Reading a nanobody interface on the fogA carrier domain

The residue to notice first in this site is a glutamate, the only acidic residue on the site's helices. Around it lie greasy side chains, an arginine, and loops whose exposed backbone can form hydrogen bonds. A binder must therefore satisfy a charge and cover oily surface at once. The target is the carrier domain of the highly reducing polyketide synthase fogA from Aspergillus ruber; carrier domains hold the growing chain while partner enzymes work on it.

The binder is a nanobody, a single antibody domain that usually makes contact through three loops, CDR1, CDR2 and CDR3. Everything here, structures and outcomes alike, is computed, and nothing has been measured at the bench. Numbering runs sequentially along each chain shown, not by an antibody scheme.

Target: SLNAAILRLIKKRFSNLILMPLEQIDERKALPQFGVDSMIASEFRTWFYTVFKVDIPFLDLMSAQKSLEGLAVVVEGKL
Starting nanobody: QVQLQESGGGLVQAGGSLRLSCAASGNSYLLRSMGWYRQAPGKEREFVAAINRNGFANYADSVKGRFTISRDNAKNTVYLQMNSLKPEDTAVYYCASYGGLYWGQGTQVTVSS

The glutamate is E43. Near it in the site are M39 and I40, with R13, N16 and L17 on another helix and L19, M20, F34 and G35 close by. The starting nanobody has no reliable modelled pose, so the first contacts are uncertain. Each mutant is compared with the current lead, which changes only when a mutant is predicted to bind better.

The first mutant carries two substitutions, Y to R at position 29 in CDR1 and F to E at position 56 in CDR2. It is predicted to weaken binding, and the lead stays. Neither position has a dependable contact before or after, so the model offers no structural reason, and the two effects cannot be separated.

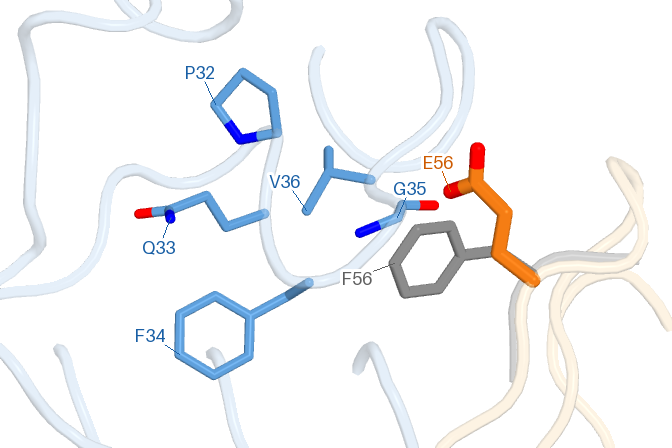
F to E at position 56, with the old side chain in gray, the new one in orange and target residues P32, Q33, F34, G35 and V36 in blue. These views use one predicted model apiece and draw its polar contacts as dashes; some don't hold up in repeat predictions, and the text doesn't count them.

The next mutant has F to S at position 56 alone. Binding is again predicted to weaken, so F56 stays. Serine is small and polar where phenylalanine is large and oily, and the likely cost is lost greasy surface, though no trustworthy pose confirms it.

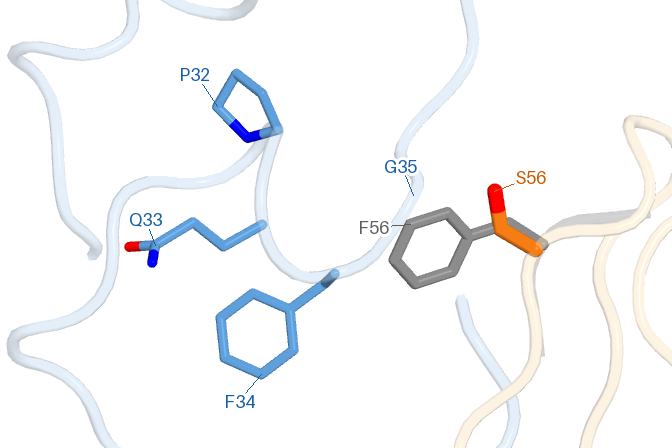
F to S at position 56, near target residues P32, Q33, F34 and G35.

Now G to R at position 99, in CDR3. The prediction is essentially unchanged, and the lead keeps its glycine. In the model, R99 lies against the target's N16 and shares a backbone-to-backbone hydrogen bond with it, but its positive charge sits close to the target's R13. That repulsion may cancel what the added contact brings.

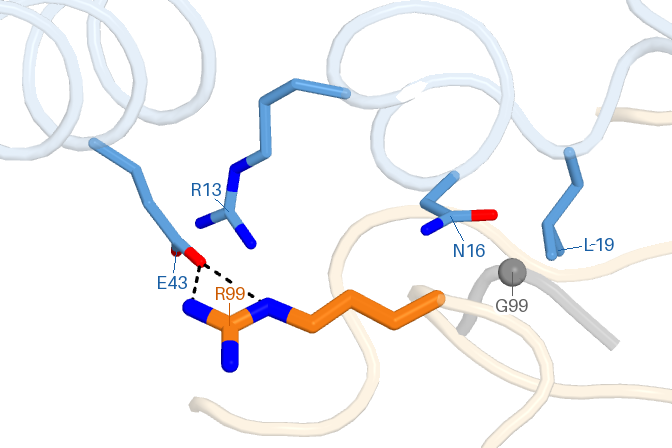
G to R at position 99, with target residues R13, N16, L19 and E43.

Y to H at position 29, in CDR1, makes no clear predicted difference either, and the lead is kept. Both side chains are aromatic and can hydrogen bond, which may be why the swap is tolerated. The contacts are too uncertain to say more.

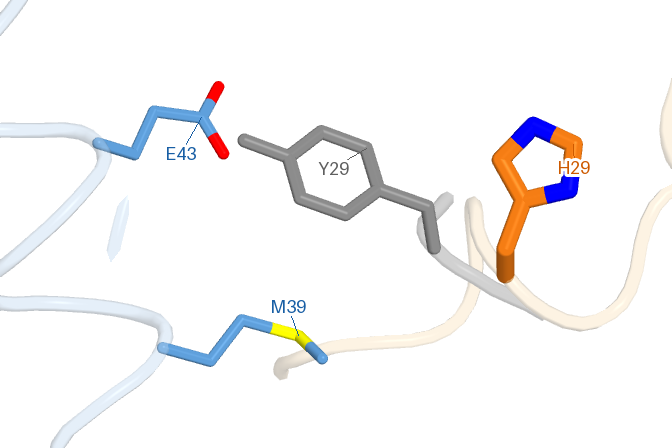
Y to H at position 29, near target residues M39 and E43.

Another double mutant combines Y to E at position 59, at the end of CDR2, with Y to I at position 98 in CDR3. It is a predicted loss, and the lead stands. Two tyrosines disappear together and no contact is resolved for either, so the blame cannot be assigned.

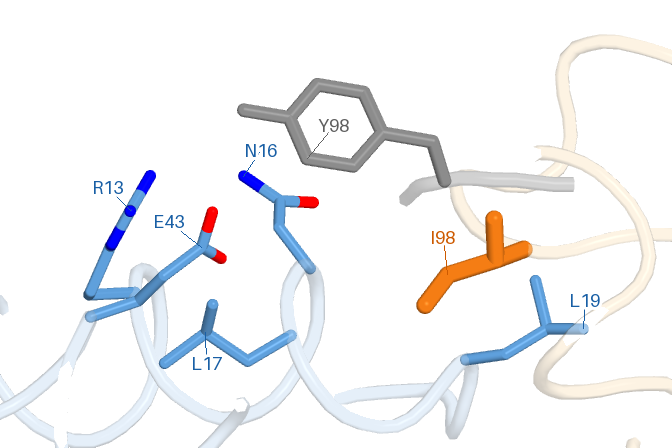
Y to I at position 98, with target residues R13, N16, L17, L19 and E43.

A to V at position 96, at the base of CDR3, is predicted to strengthen binding, and this mutant becomes the current lead. V96 makes a light contact with the target's L19, whereas A96 had no dependable one. A slightly larger greasy side chain suits a leucine neighbor, which is a plausible reason for the gain.

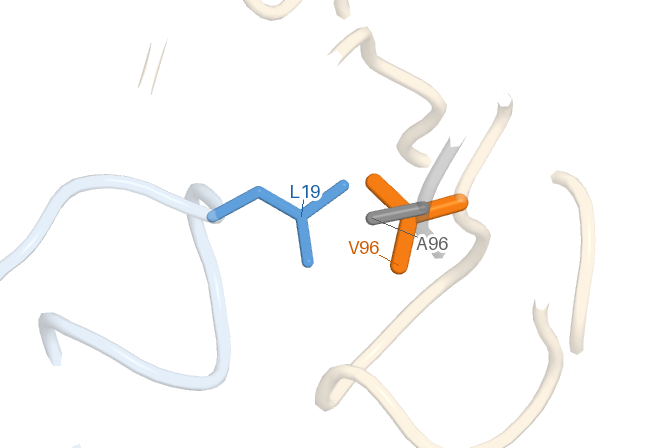
A to V at position 96, beside target residue L19.

With V96 in place, G to Y is tried at position 99. This too is a predicted gain, and Y99 is carried forward. The glycine offered only a backbone hydrogen bond to N16. Y99 rests against R13, N16 and L17 and hydrogen bonds to R13 and E43. An uncharged ring that can also hydrogen bond seems to fit this mixed patch.

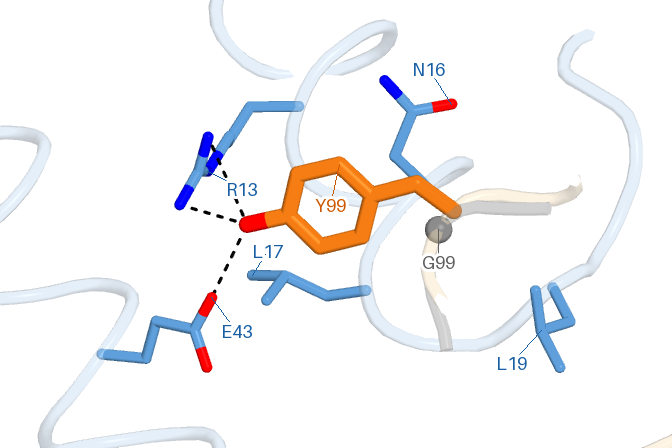
G to Y at position 99, with target residues R13, N16, L17, L19 and E43.

The next mutant pairs G to S at binder position 35, in CDR1, with N to Y at position 52, in CDR2. Predicted binding falls sharply, and both substitutions are dropped. In the lead, N52 hydrogen bonds to the backbone of the target's own G35, while the binder's G35 lightly meets L19. The mutant has no reliable pose. Extra bulk at both places may be hard to fit, but the pair cannot be split.

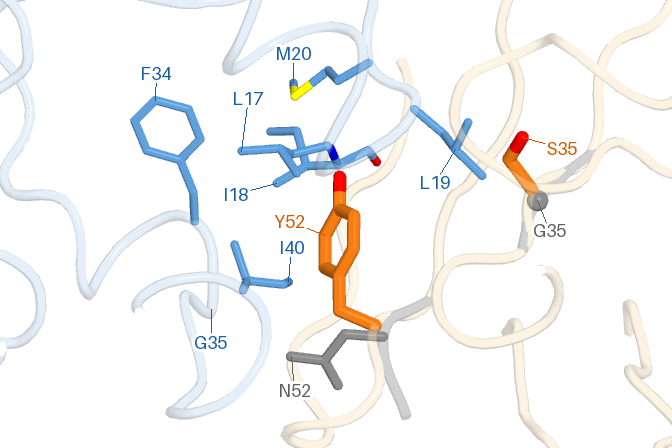
N to Y at position 52 and G to S at position 35, laid onto the earlier design's pose, near target residues L19, F34, G35 and I40.

S to D at position 33 in CDR1 comes with Y to L at position 98 in CDR3. Binding is predicted to be far weaker, and the lead is unchanged. S33 had hydrogen bonded to the backbone of L17 and rested on L19, and Y98 had lightly met L19; neither replacement has a dependable contact. A charged D beside leucines is a likely problem, though Y98 changed too.

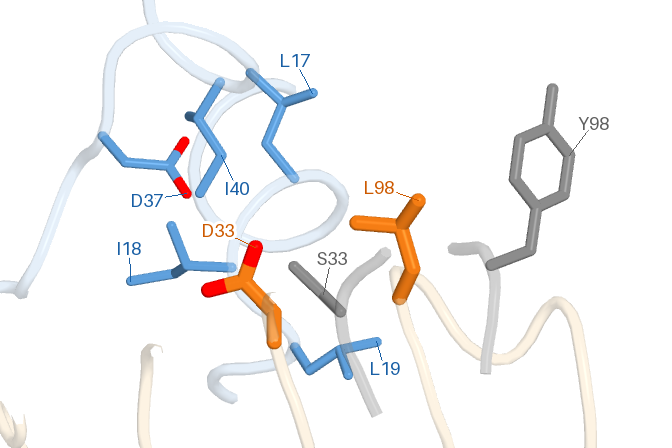
S to D at position 33 and Y to L at position 98, with target residues L17, I18, L19, D37 and I40.

Position 33 is changed again, S to I, together with Y to H at position 99. This mutant is predicted to strengthen binding and becomes the lead. I33 gives up the hydrogen bond to L17 but lies against I18 and L19. H99 gives up R13, yet keeps N16, L17 and the hydrogen bond to E43. The framework residue F47 now also reaches L19. Greasy contact at 33 may help, but the gain belongs to the pair.

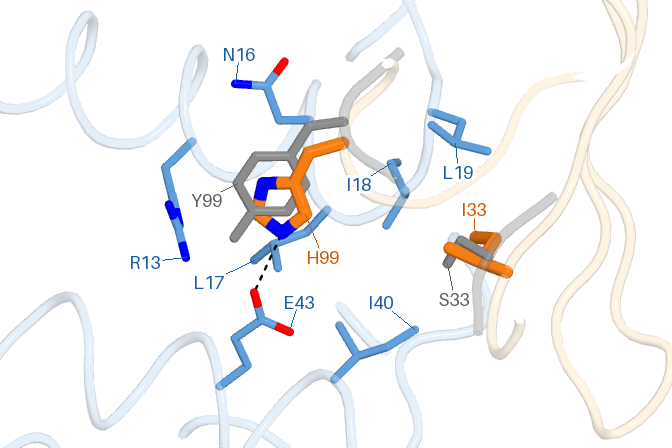
Y to H at position 99 and S to I at position 33, with target residues R13, N16, L17, I18, L19 and E43.

One CDR1 residue along, R to F is tried at position 32. It is a predicted gain, and F32 joins the lead. R32 had formed a salt bridge with E43 and rested on M39. F32 has no charge to offer, but it covers L17, M39, I40 and the side of E43. The broader greasy contact apparently outweighs the lost salt bridge.

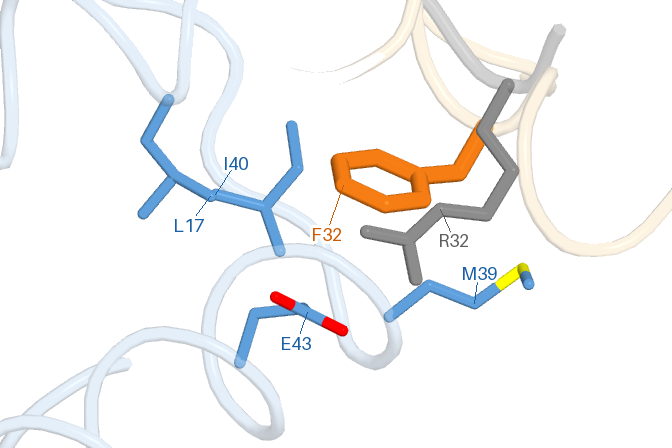
R to F at position 32, with target residues L17, M39, I40 and E43.

L to R at position 30, also in CDR1, leaves predicted binding about level, and L30 is kept. Neither side chain holds a lasting contact with the target, which fits the lack of effect.

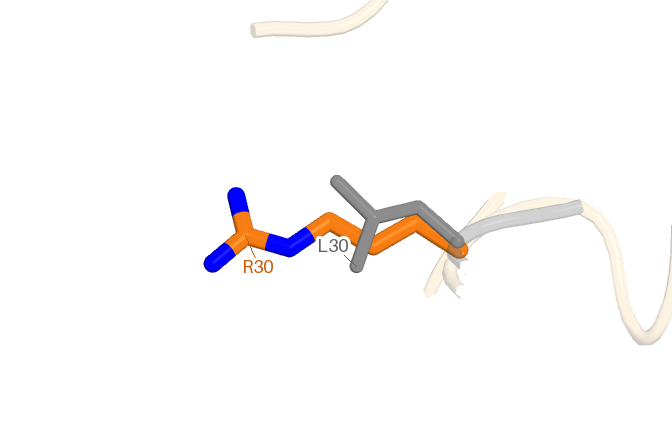
L to R at position 30, where no target residue is close enough to be drawn.

V to L at position 96 is likewise predicted to be roughly neutral, and V96 stays. Both side chains are greasy and both rest on L19, so the extra size seems to add little.

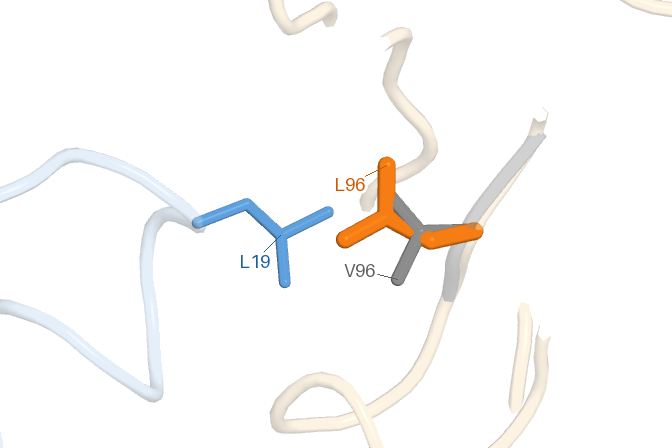
V to L at position 96, against target residue L19.

The next pair is Y to E at position 29 and F to Y at position 56. It is predicted to weaken binding, and the lead remains. Y29 had rested on M39 and hydrogen bonded to E43; E29 only grazes M39. Y56 keeps the contacts of F56 with Q33, F34 and G35 and adds a hydrogen bond to the backbone of Q33. Repulsion between E29 and E43 is a reasonable suspect, but not an isolated one.

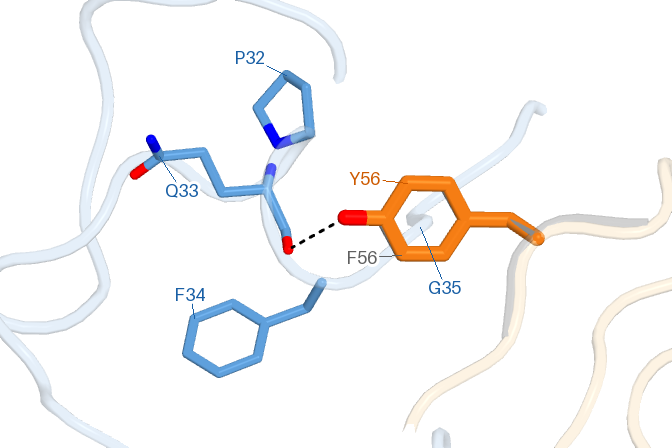
F to Y at position 56, with target residues P32, Q33, F34 and G35.

I to Y at position 33 is a large predicted loss, and I33 is retained. This is a useful puzzle, because Y33 still covers I18 and L19, adds I40, and hydrogen bonds to the backbone of F34 and G35. Meanwhile the neighboring F32 loses L17, I40 and E43. The larger ring probably displaces it.

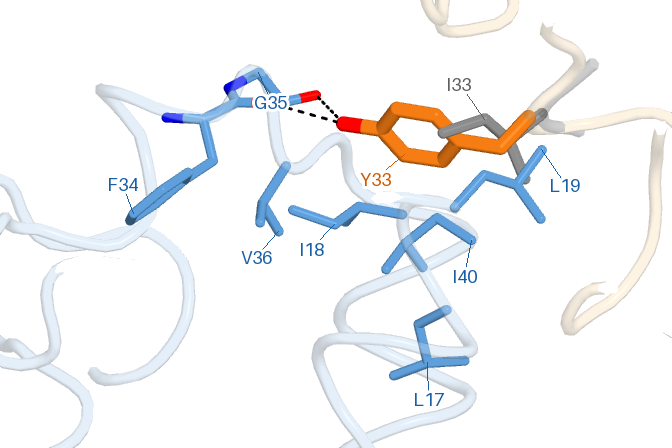
I to Y at position 33, with target residues L17, I18, L19, F34, G35 and I40.

F to L at position 56 is combined with H to T at position 99. Predicted binding drops steeply, and the lead holds. The mutant has no reliable pose, so the contacts of F56 with Q33, F34 and G35, and those of H99 with N16, L17 and E43, cannot be traced in it. Both changes remove an aromatic ring, and either could matter.

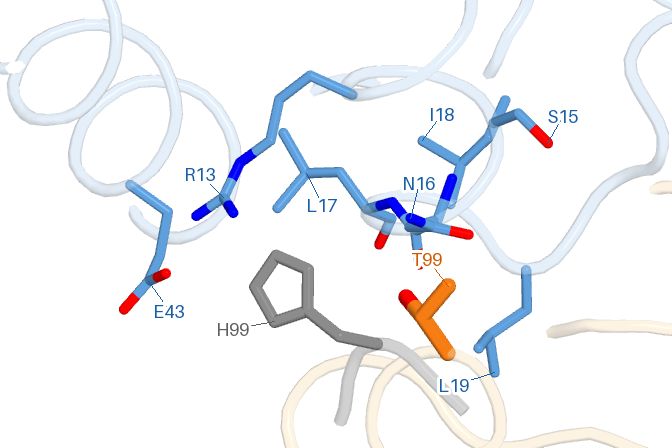
H to T at position 99, laid onto the earlier design's pose, near target residues R13, N16, L17, L19 and E43.

Y to G at position 98 is predicted to weaken binding greatly, so Y98 stays. Y98 itself only skims E43, yet without it F32 and H99 both lose their contacts with E43. Glycine is small and flexible, and the loop may no longer hold its neighbors in place.

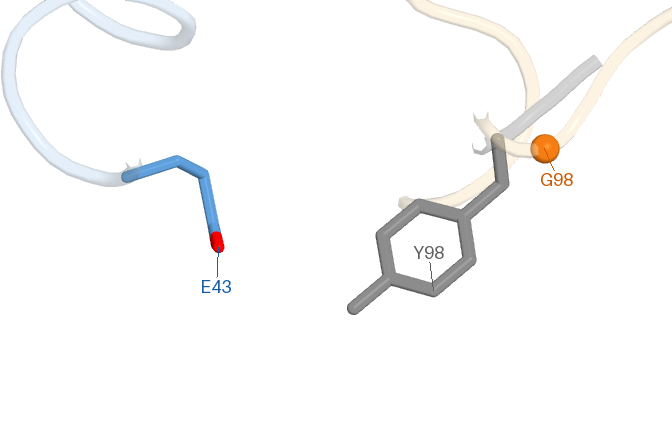
Y to G at position 98, near target residue E43.

N to D at position 58, at the end of CDR2, also brings a severe predicted loss, and N58 is kept. N58 rests on M20 and hydrogen bonds to the backbone of F34; D58 has no dependable contact. The two side chains are nearly the same size, so the added negative charge is the likely cause.

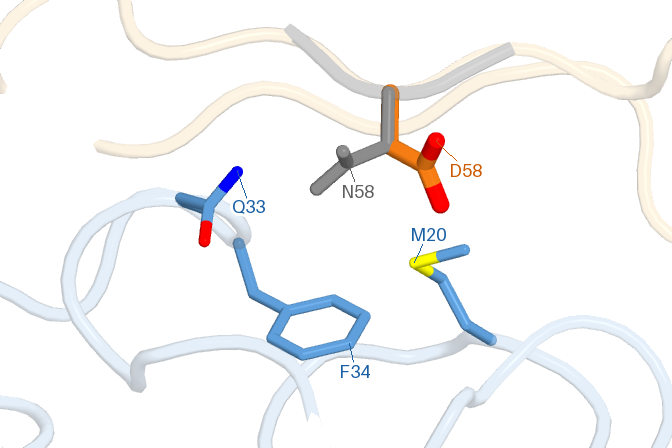
N to D at position 58, laid onto the earlier design's pose, near target residues M20, Q33 and F34.

N to H at position 52 is paired with F to V at position 56. Binding is predicted to suffer badly, and neither is adopted. H52 keeps the hydrogen bond to the backbone of the target's G35 and adds contact with I40. V56, however, touches only G35, losing Q33 and F34, and Y37 in the framework loses its hydrogen bond to the backbone of L19. The smaller V56 may be part of the cause, but the pair leaves it open.

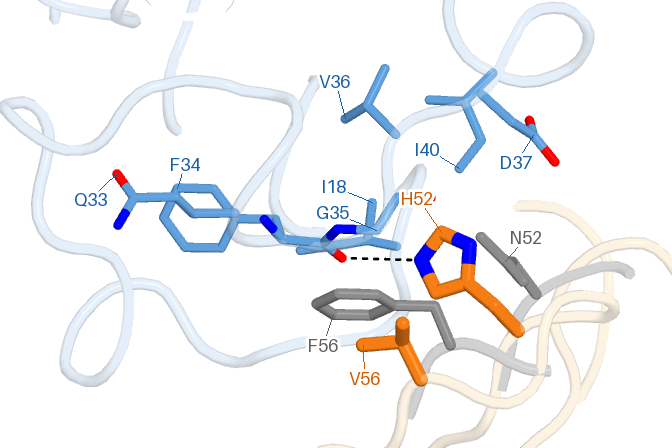
N to H at position 52 and F to V at position 56, with target residues Q33, F34, G35, D37 and I40.

The best design overall is therefore the lead set by F32, which also carries I33, V96 and H99. It is predicted to bind far better than the start, with a confident modelled pose.

Final nanobody: QVQLQESGGGLVQAGGSLRLSCAASGNSYLLFIMGWYRQAPGKEREFVAAINRNGFANYADSVKGRFTISRDNAKNTVYLQMNSLKPEDTAVYYCVSYHGLYWGQGTQVTVSS

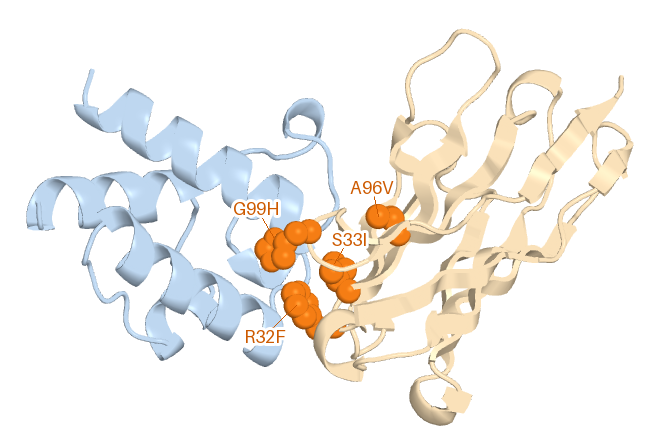
The whole final complex, with the target in pale blue, the binder in pale orange and the side chains that differ from the start as orange spheres.

What does this target want from a binder? The predictions favor a greasy center made by CDR1 and the base of CDR3. Position 32 wants a broad aromatic such as F over L17, M39 and I40. Position 33 suits a compact greasy residue such as I against I18 and L19, and a bulky Y is best avoided. V or L serves at 96, on L19.

Around E43, position 99 favors a ring that can hydrogen bond, Y or H, although H was tested only alongside I33. Y29 also hydrogen bonds to E43; H is tolerated there, while E is suspect. Y98 deserves keeping for the sake of its neighbors.

Along the F34 and G35 loop, the predictions favor F at 56, N at 58 and probably N at 52, whose replacements were tried only in pairs. S at 56 and D at 58 are each unfavorable alone. Above all, the predictions advise against negative charge near these contacts and against judging a substitution by its own contacts alone, since its neighbors may pay for it.